# Nanobody design against a Roseovarius DUF6916 domain-containing protein

Target sequence: MKLTAALFEPHVGEDIIVHLDDGTPFPLKLENVNRATGPTAQGPDTDAADCTVFSLGLAGPPQPVIKALTYPMTLPGHDPIHLFISPHAQDDDATYYNIAVT

Starting nanobody, numbered sequentially along the chain: QVQLVESGGGLVQAGGSLRLSCAASGITGRIIEMGWYRQAPGKERELVAGIMGRTGSAYYADSVKGRFTISRDNAKNTVYLQMNSLKPEDTAVYYCAAVLEGKYAEAYWGQGTQVTVSS

Predicted complex (target, then binder):
């Protein structure tokens, strides 16, 4: 399946399930989808339904913090896909993660 | 206290069918996801199928697509796994898991039910 920003945008505010190495389901809330606008952007293609360069911002509980790795992930309505995710910030309420799709 | 109880496992010949049930009790919040996982001897536990609590969307591992169907009875907090066209490689302990909404993401697991598929 081809990954596009449009695949994720309807699910902002919904949970994505990260499947950890021992099979444990770990829910993260999809907070935002950020389409690429940098030097690799191709004008109107960055606004199109098939934008393939973007990032996802996700939030989970403050603990535990999951390690930066590629995990199977489940989006509502889709079977699991493999994405690299890394933690990048934390406060008293949450740990925040980023997925870069290039 | 949250408890998940699996039932419906057993011995079945290849090509046969089984239906697993998982009844949840002690639920005091919103269920984010319920799902079925399996562990064969010497292997890691793996996702089989899951169903999202908010949307009701089902998802499946590639190895079971088209053969297994997950469903949920919201009134009973029960999920089912219909397993058709069973193969010997489906032999495993099948676990039910639930993830509840809360400050900490916690998965609750059942004790498991054995499924054995003979050739």
């Amino acid at each position: 399946m081809k990954l596009t920003a449009a695949l994720f945008e309807p699910h902002v505010g919904e949970d994505i399930i990260v499947h950890l190495d021992d099979g444990t389901p770990f829910p993260l809330k999809l907070e935002n989808v950020n389409r690429a606008t940098g030097p690799t952007a191709q004008g109107p293609d960055t606004d199109a339904a098939d934008c393939t360069v973007f990032s996802l911002g996700l939030a989970g509980p403050p603990q535990p913090v999951i390690k930066a790795l590629t995990y199977p992930m489940t989006l509502p309505g889709h079977d699991p896909i493999h994405l690299f995710i890394s933690p990048h910030a934390q406060d008293d309420d949450a740990t925040y993660y980023n997925i870069a799709v290039t | 206290q949250v408890q998940l109880v699996e039932s419906g496992g057993g011995l079945v010949q290849a090509g046969g069918s089984l239906r697993l049930s998982c009844a949840a009790s002690g639920i005091t919040g919103r269920i984010i996801e319920m799902g079925w996982y399996r562990q064969a001897p010497g292997k890691e536990r793996e996702l089989v199928a899951g169903i999202m609590g908010r949307t009701g969307s089902a998802y499946y591992a590639d190895s079971v697509k088209g053969r297994f169907t997950i469903s949920r009875d919201n009134a009973k907090n029960t999920v089912y796994l219909q397993m058709n066209s069973l193969k010997p490689e489906d032999t495993a302990v099948y676990y039910c898991a639930a993830v509840l909404e809360g400050k900490y993401a916690e998965a609750y697991w059942g004790q498991g039910t054995q499924v054995t598929v003979s050739s």

All structures and binding changes below were computed rather than observed in experiments.

## 1. p.Tyr59Gln

Tyr59, in the nanobody's CDR2, rested against the target's His19 and Thr74. Replacing it with glutamine was predicted to impair binding relative to the starting design, which stayed the incumbent. The mutant could not be placed reliably on the target, perhaps because a flexible amide lacks the ring's flat packing surface.

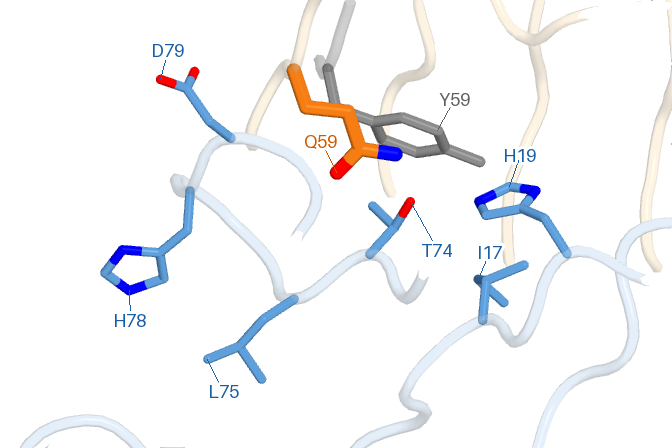
The p.Tyr59Gln edit near target His19 and Thr74, with the old side chain gray, the new one orange and target residues blue. Here and below, any dashes link polar atoms that lie close in one sampled model; the text follows the consensus of the predictions, so the two can differ.

## 2. p.Tyr59Asp and p.Ala105Phe

This mutant changed both Tyr59, beside target His19 and Thr74, and CDR3's Ala105, which touched target Phe26, Pro27 and Pro61. The pair was predicted to destabilize the complex and was dropped. No dependable binding arrangement emerged. Losing the ring at 59 or adding bulk at 105 could each have been responsible.

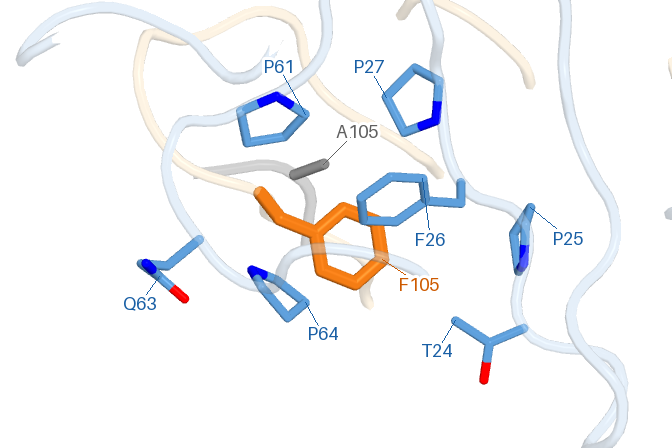
The p.Ala105Phe edit near target Phe26, Pro27 and Pro61.

## 3. p.Ile32Val

CDR1's Ile32 lay against target Asp15 and Pro27. Shortening it to valine left predicted binding about the same, and the incumbent stood. Val32 reached only Asp15, while contacts elsewhere came and went. Valine's similar branched, nonpolar shape probably made it an adequate substitute.

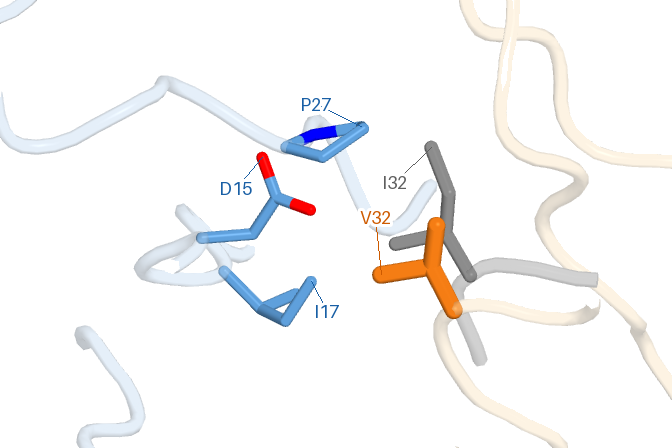
The p.Ile32Val edit near target Asp15, Ile17 and Pro27.

## 4. p.Arg54His

Arg54 in CDR2 only grazed target Gly13 and Glu14. With histidine there, the complex was predicted to be about as stable as the incumbent, so the edit was not kept. His54 made no lasting target contact, suggesting that the arginine had contributed little.

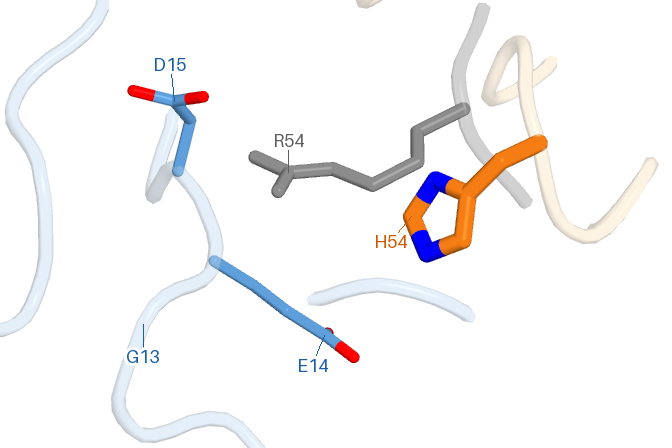
The p.Arg54His edit near target Gly13, Glu14 and Asp15.

## 5. p.Arg54Pro and p.Tyr59Leu

These CDR2 edits replaced Arg54, at the fringe of target Gly13 and Glu14, and Tyr59, which met target His19 and Thr74. Together they were predicted to impair binding, and neither was retained. The mutant's placement was uncertain. Proline may have strained the loop, or leucine may have replaced the ring poorly.

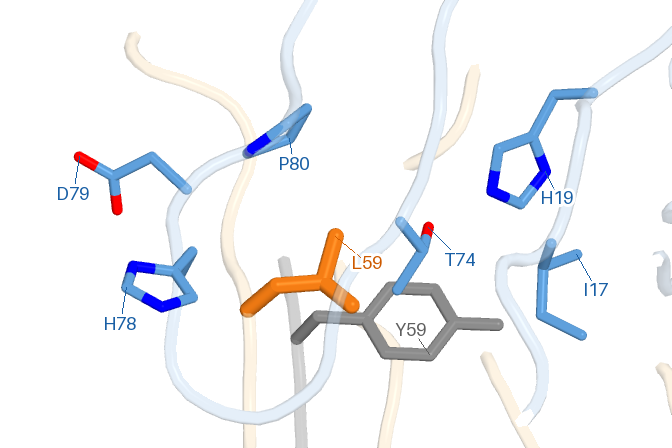
The p.Tyr59Leu edit near target His19, Thr74 and Pro80.

## 6. p.Arg54Lys and p.Tyr104Ser

Both residues were peripheral: Arg54 brushed target Gly13 and Glu14, and CDR3's Tyr104 brushed target Pro61 and Gln63. The double mutant was predicted to improve binding and became the incumbent. Lys54 had no persistent target contact, and Ser104 skimmed the same residues as the tyrosine. These contacts did not explain the gain, and neither edit could be credited alone.

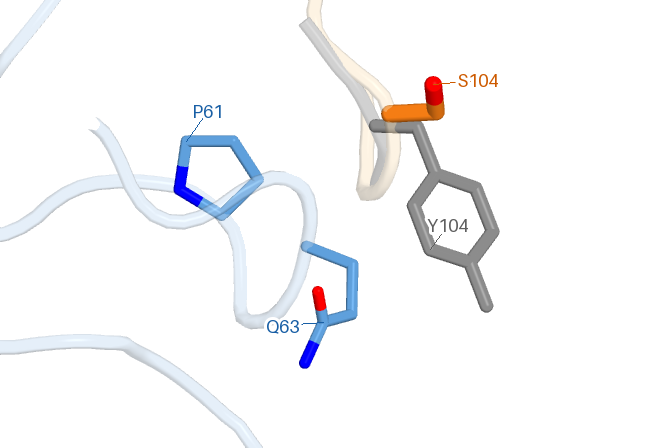
The p.Tyr104Ser edit near target Pro61 and Gln63.

## 7. p.Ser104Ile

The incumbent's Ser104 made light contact with target Pro61 and Gln63. Isoleucine in its place was predicted to destabilize the complex, so serine stayed. Ile104 grazed only Pro61. Elsewhere, the nanobody's Arg30 lost a salt bridge to target Asp15, and its Glu33 left target Ile17. A larger nonpolar group may have nudged the nanobody while finding little to pack against.

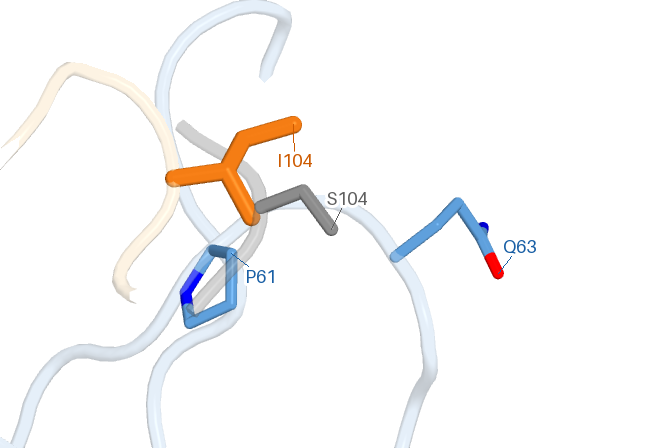
The p.Ser104Ile edit near target Pro61 and Gln63.

## 8. p.Tyr59Leu

Here leucine alone replaced Tyr59, the ring against target His19 and Thr74. Binding was predicted to be greatly impaired, and the incumbent was kept. The mutant had no well-defined position on the target. Hydrophobicity alone was apparently insufficient, pointing to a need for tyrosine's flat shape or its hydroxyl.

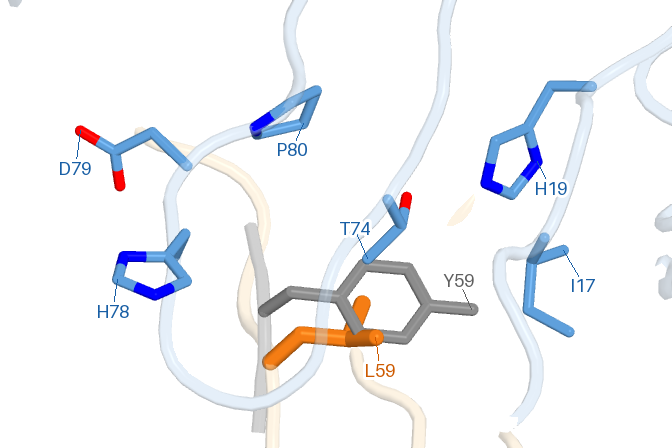
The p.Tyr59Leu edit beside target His19, Thr74 and His78.

## 9. p.Ala105Pro

In the incumbent, CDR3's Ala105 contacted target Pro61. Proline was predicted to leave binding essentially unchanged and was not adopted. Pro105 also reached target Phe26 and Pro27, and the nanobody's Met52 gained target Pro76, but the Arg30 salt bridge to target Asp15 disappeared. The compact ring seemed to fit, with gains and losses perhaps cancelling.

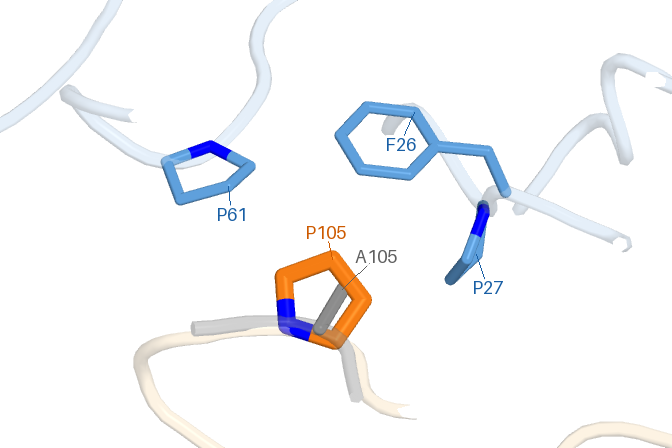
The p.Ala105Pro edit near target Phe26, Pro27 and Pro61.

## 10. p.Ile32Phe

This edit put an aromatic ring in place of CDR1's Ile32, which packed against target Asp15 and Pro27. It was predicted to destabilize the complex severely and was discarded. No trustworthy arrangement was found. A space that accepted isoleucine and valine was probably too tight for phenylalanine.

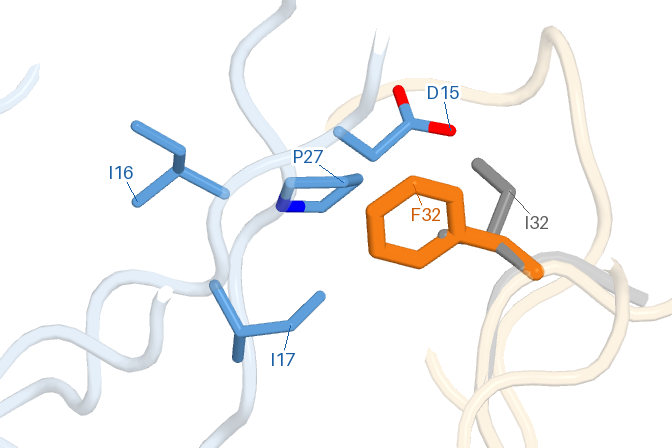
The p.Ile32Phe mutant overlaid on the incumbent's pose, near target Asp15, Ile17 and Pro27.

## 11. p.Tyr59Arg

Arginine took the place of Tyr59 next to target His19 and Thr74. The edit was predicted to impair binding sharply, leaving the incumbent in place. Again the nanobody could not be positioned with confidence. Amide, aliphatic and positively charged replacements had each fared poorly alone, consistent with the aromatic ring anchoring this patch.

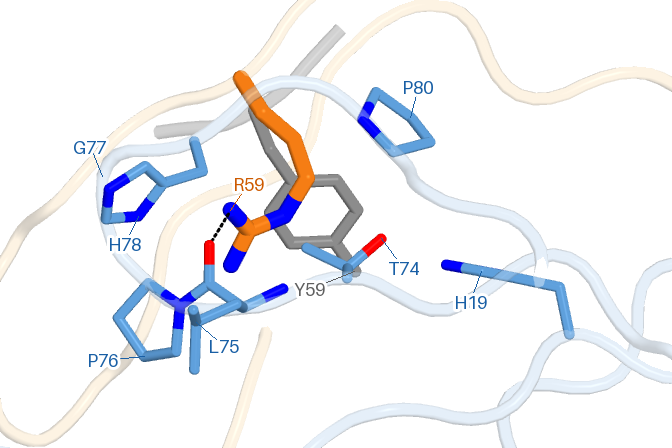
The p.Tyr59Arg edit near target His19, Thr74 and Pro80.

## 12. p.Met52Phe

Met52 in CDR2 leaned on target Asp15 and Ile17. Phenylalanine was predicted to stabilize the complex, making this mutant the new incumbent. Phe52 kept Ile17 and exchanged Asp15 for target Thr74 and Pro76, although the nanobody's Lys65 stopped packing against target Asp79. The broad, rigid ring likely covered this mostly nonpolar patch better than flexible methionine.

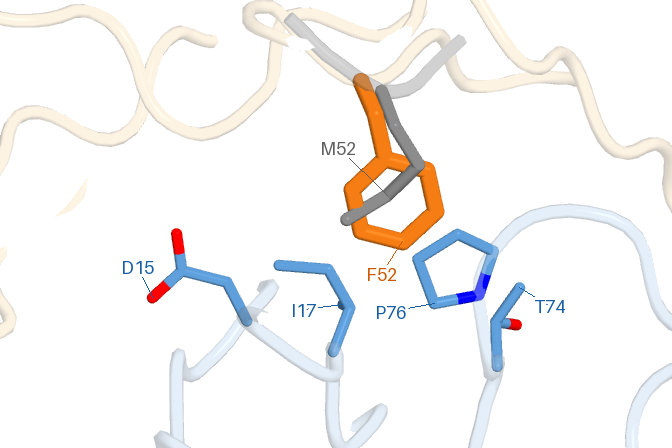
The p.Met52Phe edit near target Asp15, Ile17, Thr74 and Pro76.

## 13. p.Val99Pro

Val99 in CDR3 sat against target Pro25 and Pro27. Changing it to proline was predicted to impair binding, and valine was retained. Pro99 touched both prolines too. The nanobody's framework gained contacts with target His19 and Asp79, while its Ser57 lost a hydrogen bond to the target's Gly77 backbone. The contacts gave no clear explanation, though proline may have distorted the base of CDR3.

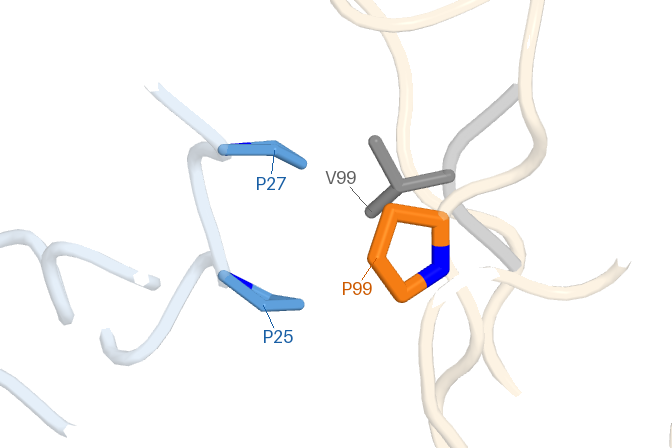
The p.Val99Pro edit near target Pro25 and Pro27.

## 14. p.Glu33Asp

CDR1's Glu33 contacted target Ile17, and aspartate shortened it without altering its charge. The edit was predicted to improve binding and joined the incumbent. Asp33 still met Ile17. The nanobody's Arg45 gained a salt bridge to target Asp22 and a hydrogen bond to target Thr24, while its Tyr59 reached target Pro80. The shorter side chain may have let the two surfaces settle together.

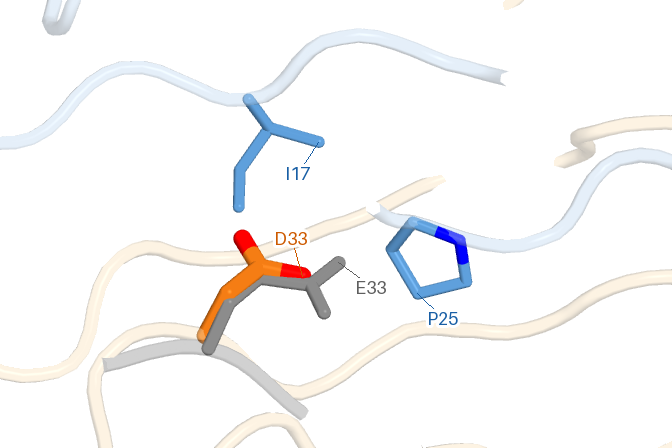
The p.Glu33Asp edit near target Ile17 and Pro25.

## 15. p.Gly102Leu and p.Ala105Met

Within CDR3, Gly102 had no regular target contact, whereas Ala105 touched target Phe26 and Pro61. Enlarging both was predicted to destabilize the complex, so the incumbent remained. Leu102 found no stable partner, and Met105 kept only Pro61. The nanobody's Arg45 lost its hydrogen bond to target Thr24, and its Phe52 left target Ile16. Lost glycine flexibility or crowding at 105 were both plausible causes.

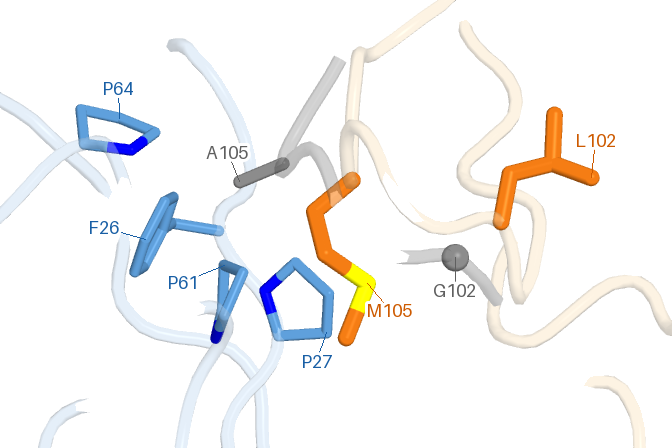
The p.Ala105Met and p.Gly102Leu edits, shown with target Phe26, Pro27 and Pro61.

## 16. p.Ile32Asp

Aspartate replaced Ile32, the CDR1 residue against target Asp15 and Pro27. This mutant was predicted to impair binding heavily and was set aside. Asp32 lost Pro27 and lay close to Asp15, bringing two negative charges together. The nanobody's Arg45 also lost its bond to target Thr24, and its Phe52 lost target Ile16. Repulsion and reduced nonpolar packing were the likely causes.

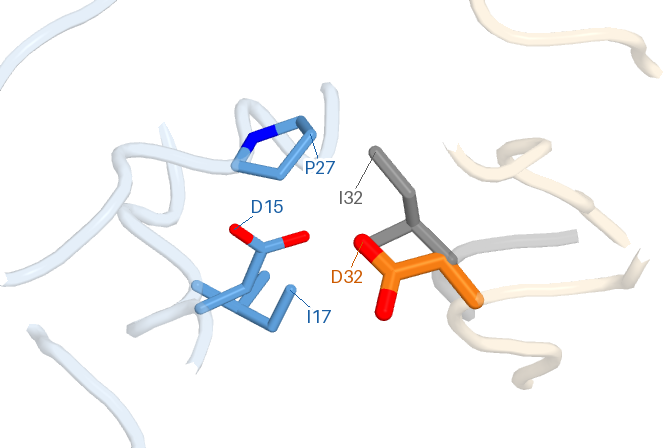
The p.Ile32Asp edit near target Asp15, Ile17 and Pro27.

## 17. p.Thr55His

Thr55 in CDR2 only skimmed target Pro76. Histidine there was predicted to destabilize the complex greatly, and the incumbent held. His55 made no consistent target contact. The nanobody's Phe52 picked up target Asp15, but its Ile32 left target Pro27, and its Arg45 lost the salt bridge to target Asp22 and the hydrogen bond to Thr24. These distant changes suggested that an altered CDR2 had shifted the whole nanobody.

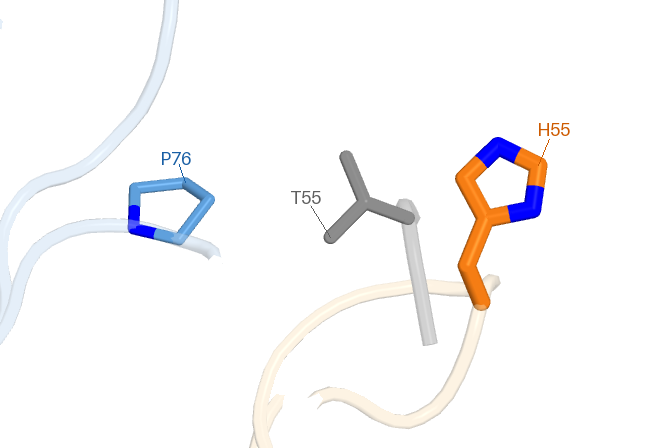
The p.Thr55His edit near target Pro76.

## The resulting design

Mutant 14 was the best overall, carrying p.Glu33Asp, p.Met52Phe, p.Arg54Lys and p.Tyr104Ser. It was predicted to bind far better than the starting nanobody, with moderate confidence in the modelled interface.

Final sequence: QVQLVESGGGLVQAGGSLRLSCAASGITGRIIDMGWYRQAPGKERELVAGIFGKTGSAYYADSVKGRFTISRDNAKNTVYLQMNSLKPEDTAVYYCAAVLEGKSAEAYWGQGTQVTVSS

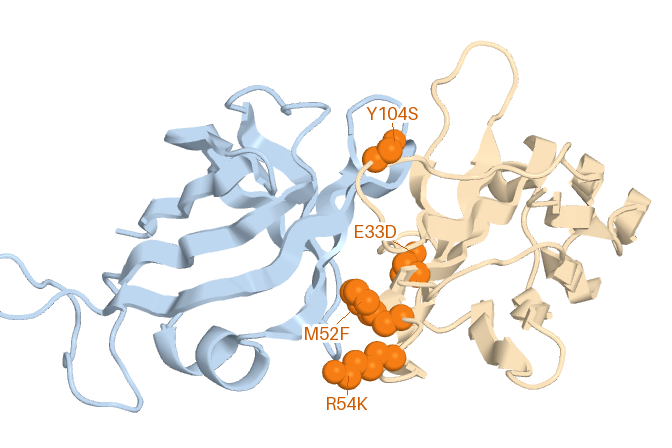
The final complex, with the target pale blue, the nanobody pale orange and side chains that differ from the start as orange spheres.

## What this target wants from a binder

The predictions favored two aromatic residues in CDR2: Tyr59 against target His19, Thr74 and Pro80, and Phe52 against target Ile16, Ile17 and Thr74 through Pro76. In CDR1, they favored a modest branched, nonpolar residue at 32, beside target Asp15 and Pro27, and aspartate over glutamate at 33.

Target Pro25 was a hub for the nanobody's Tyr37, Ala97, Val99, Ala107 and Trp109, while compact alanine or proline suited position 105 against target Phe26 and Pro61. The nanobody's Arg30, Arg45, Lys65 and Lys103 formed modelled salt bridges with target Asp15, Asp22, Asp79 and Asp93, respectively, though none of these four was edited.

The predictions argued against nonaromatic replacements for Tyr59, bulk or negative charge at 32, proline at 99 and isoleucine at 104. They also favored keeping threonine over histidine at 55, despite how little that position touched the target.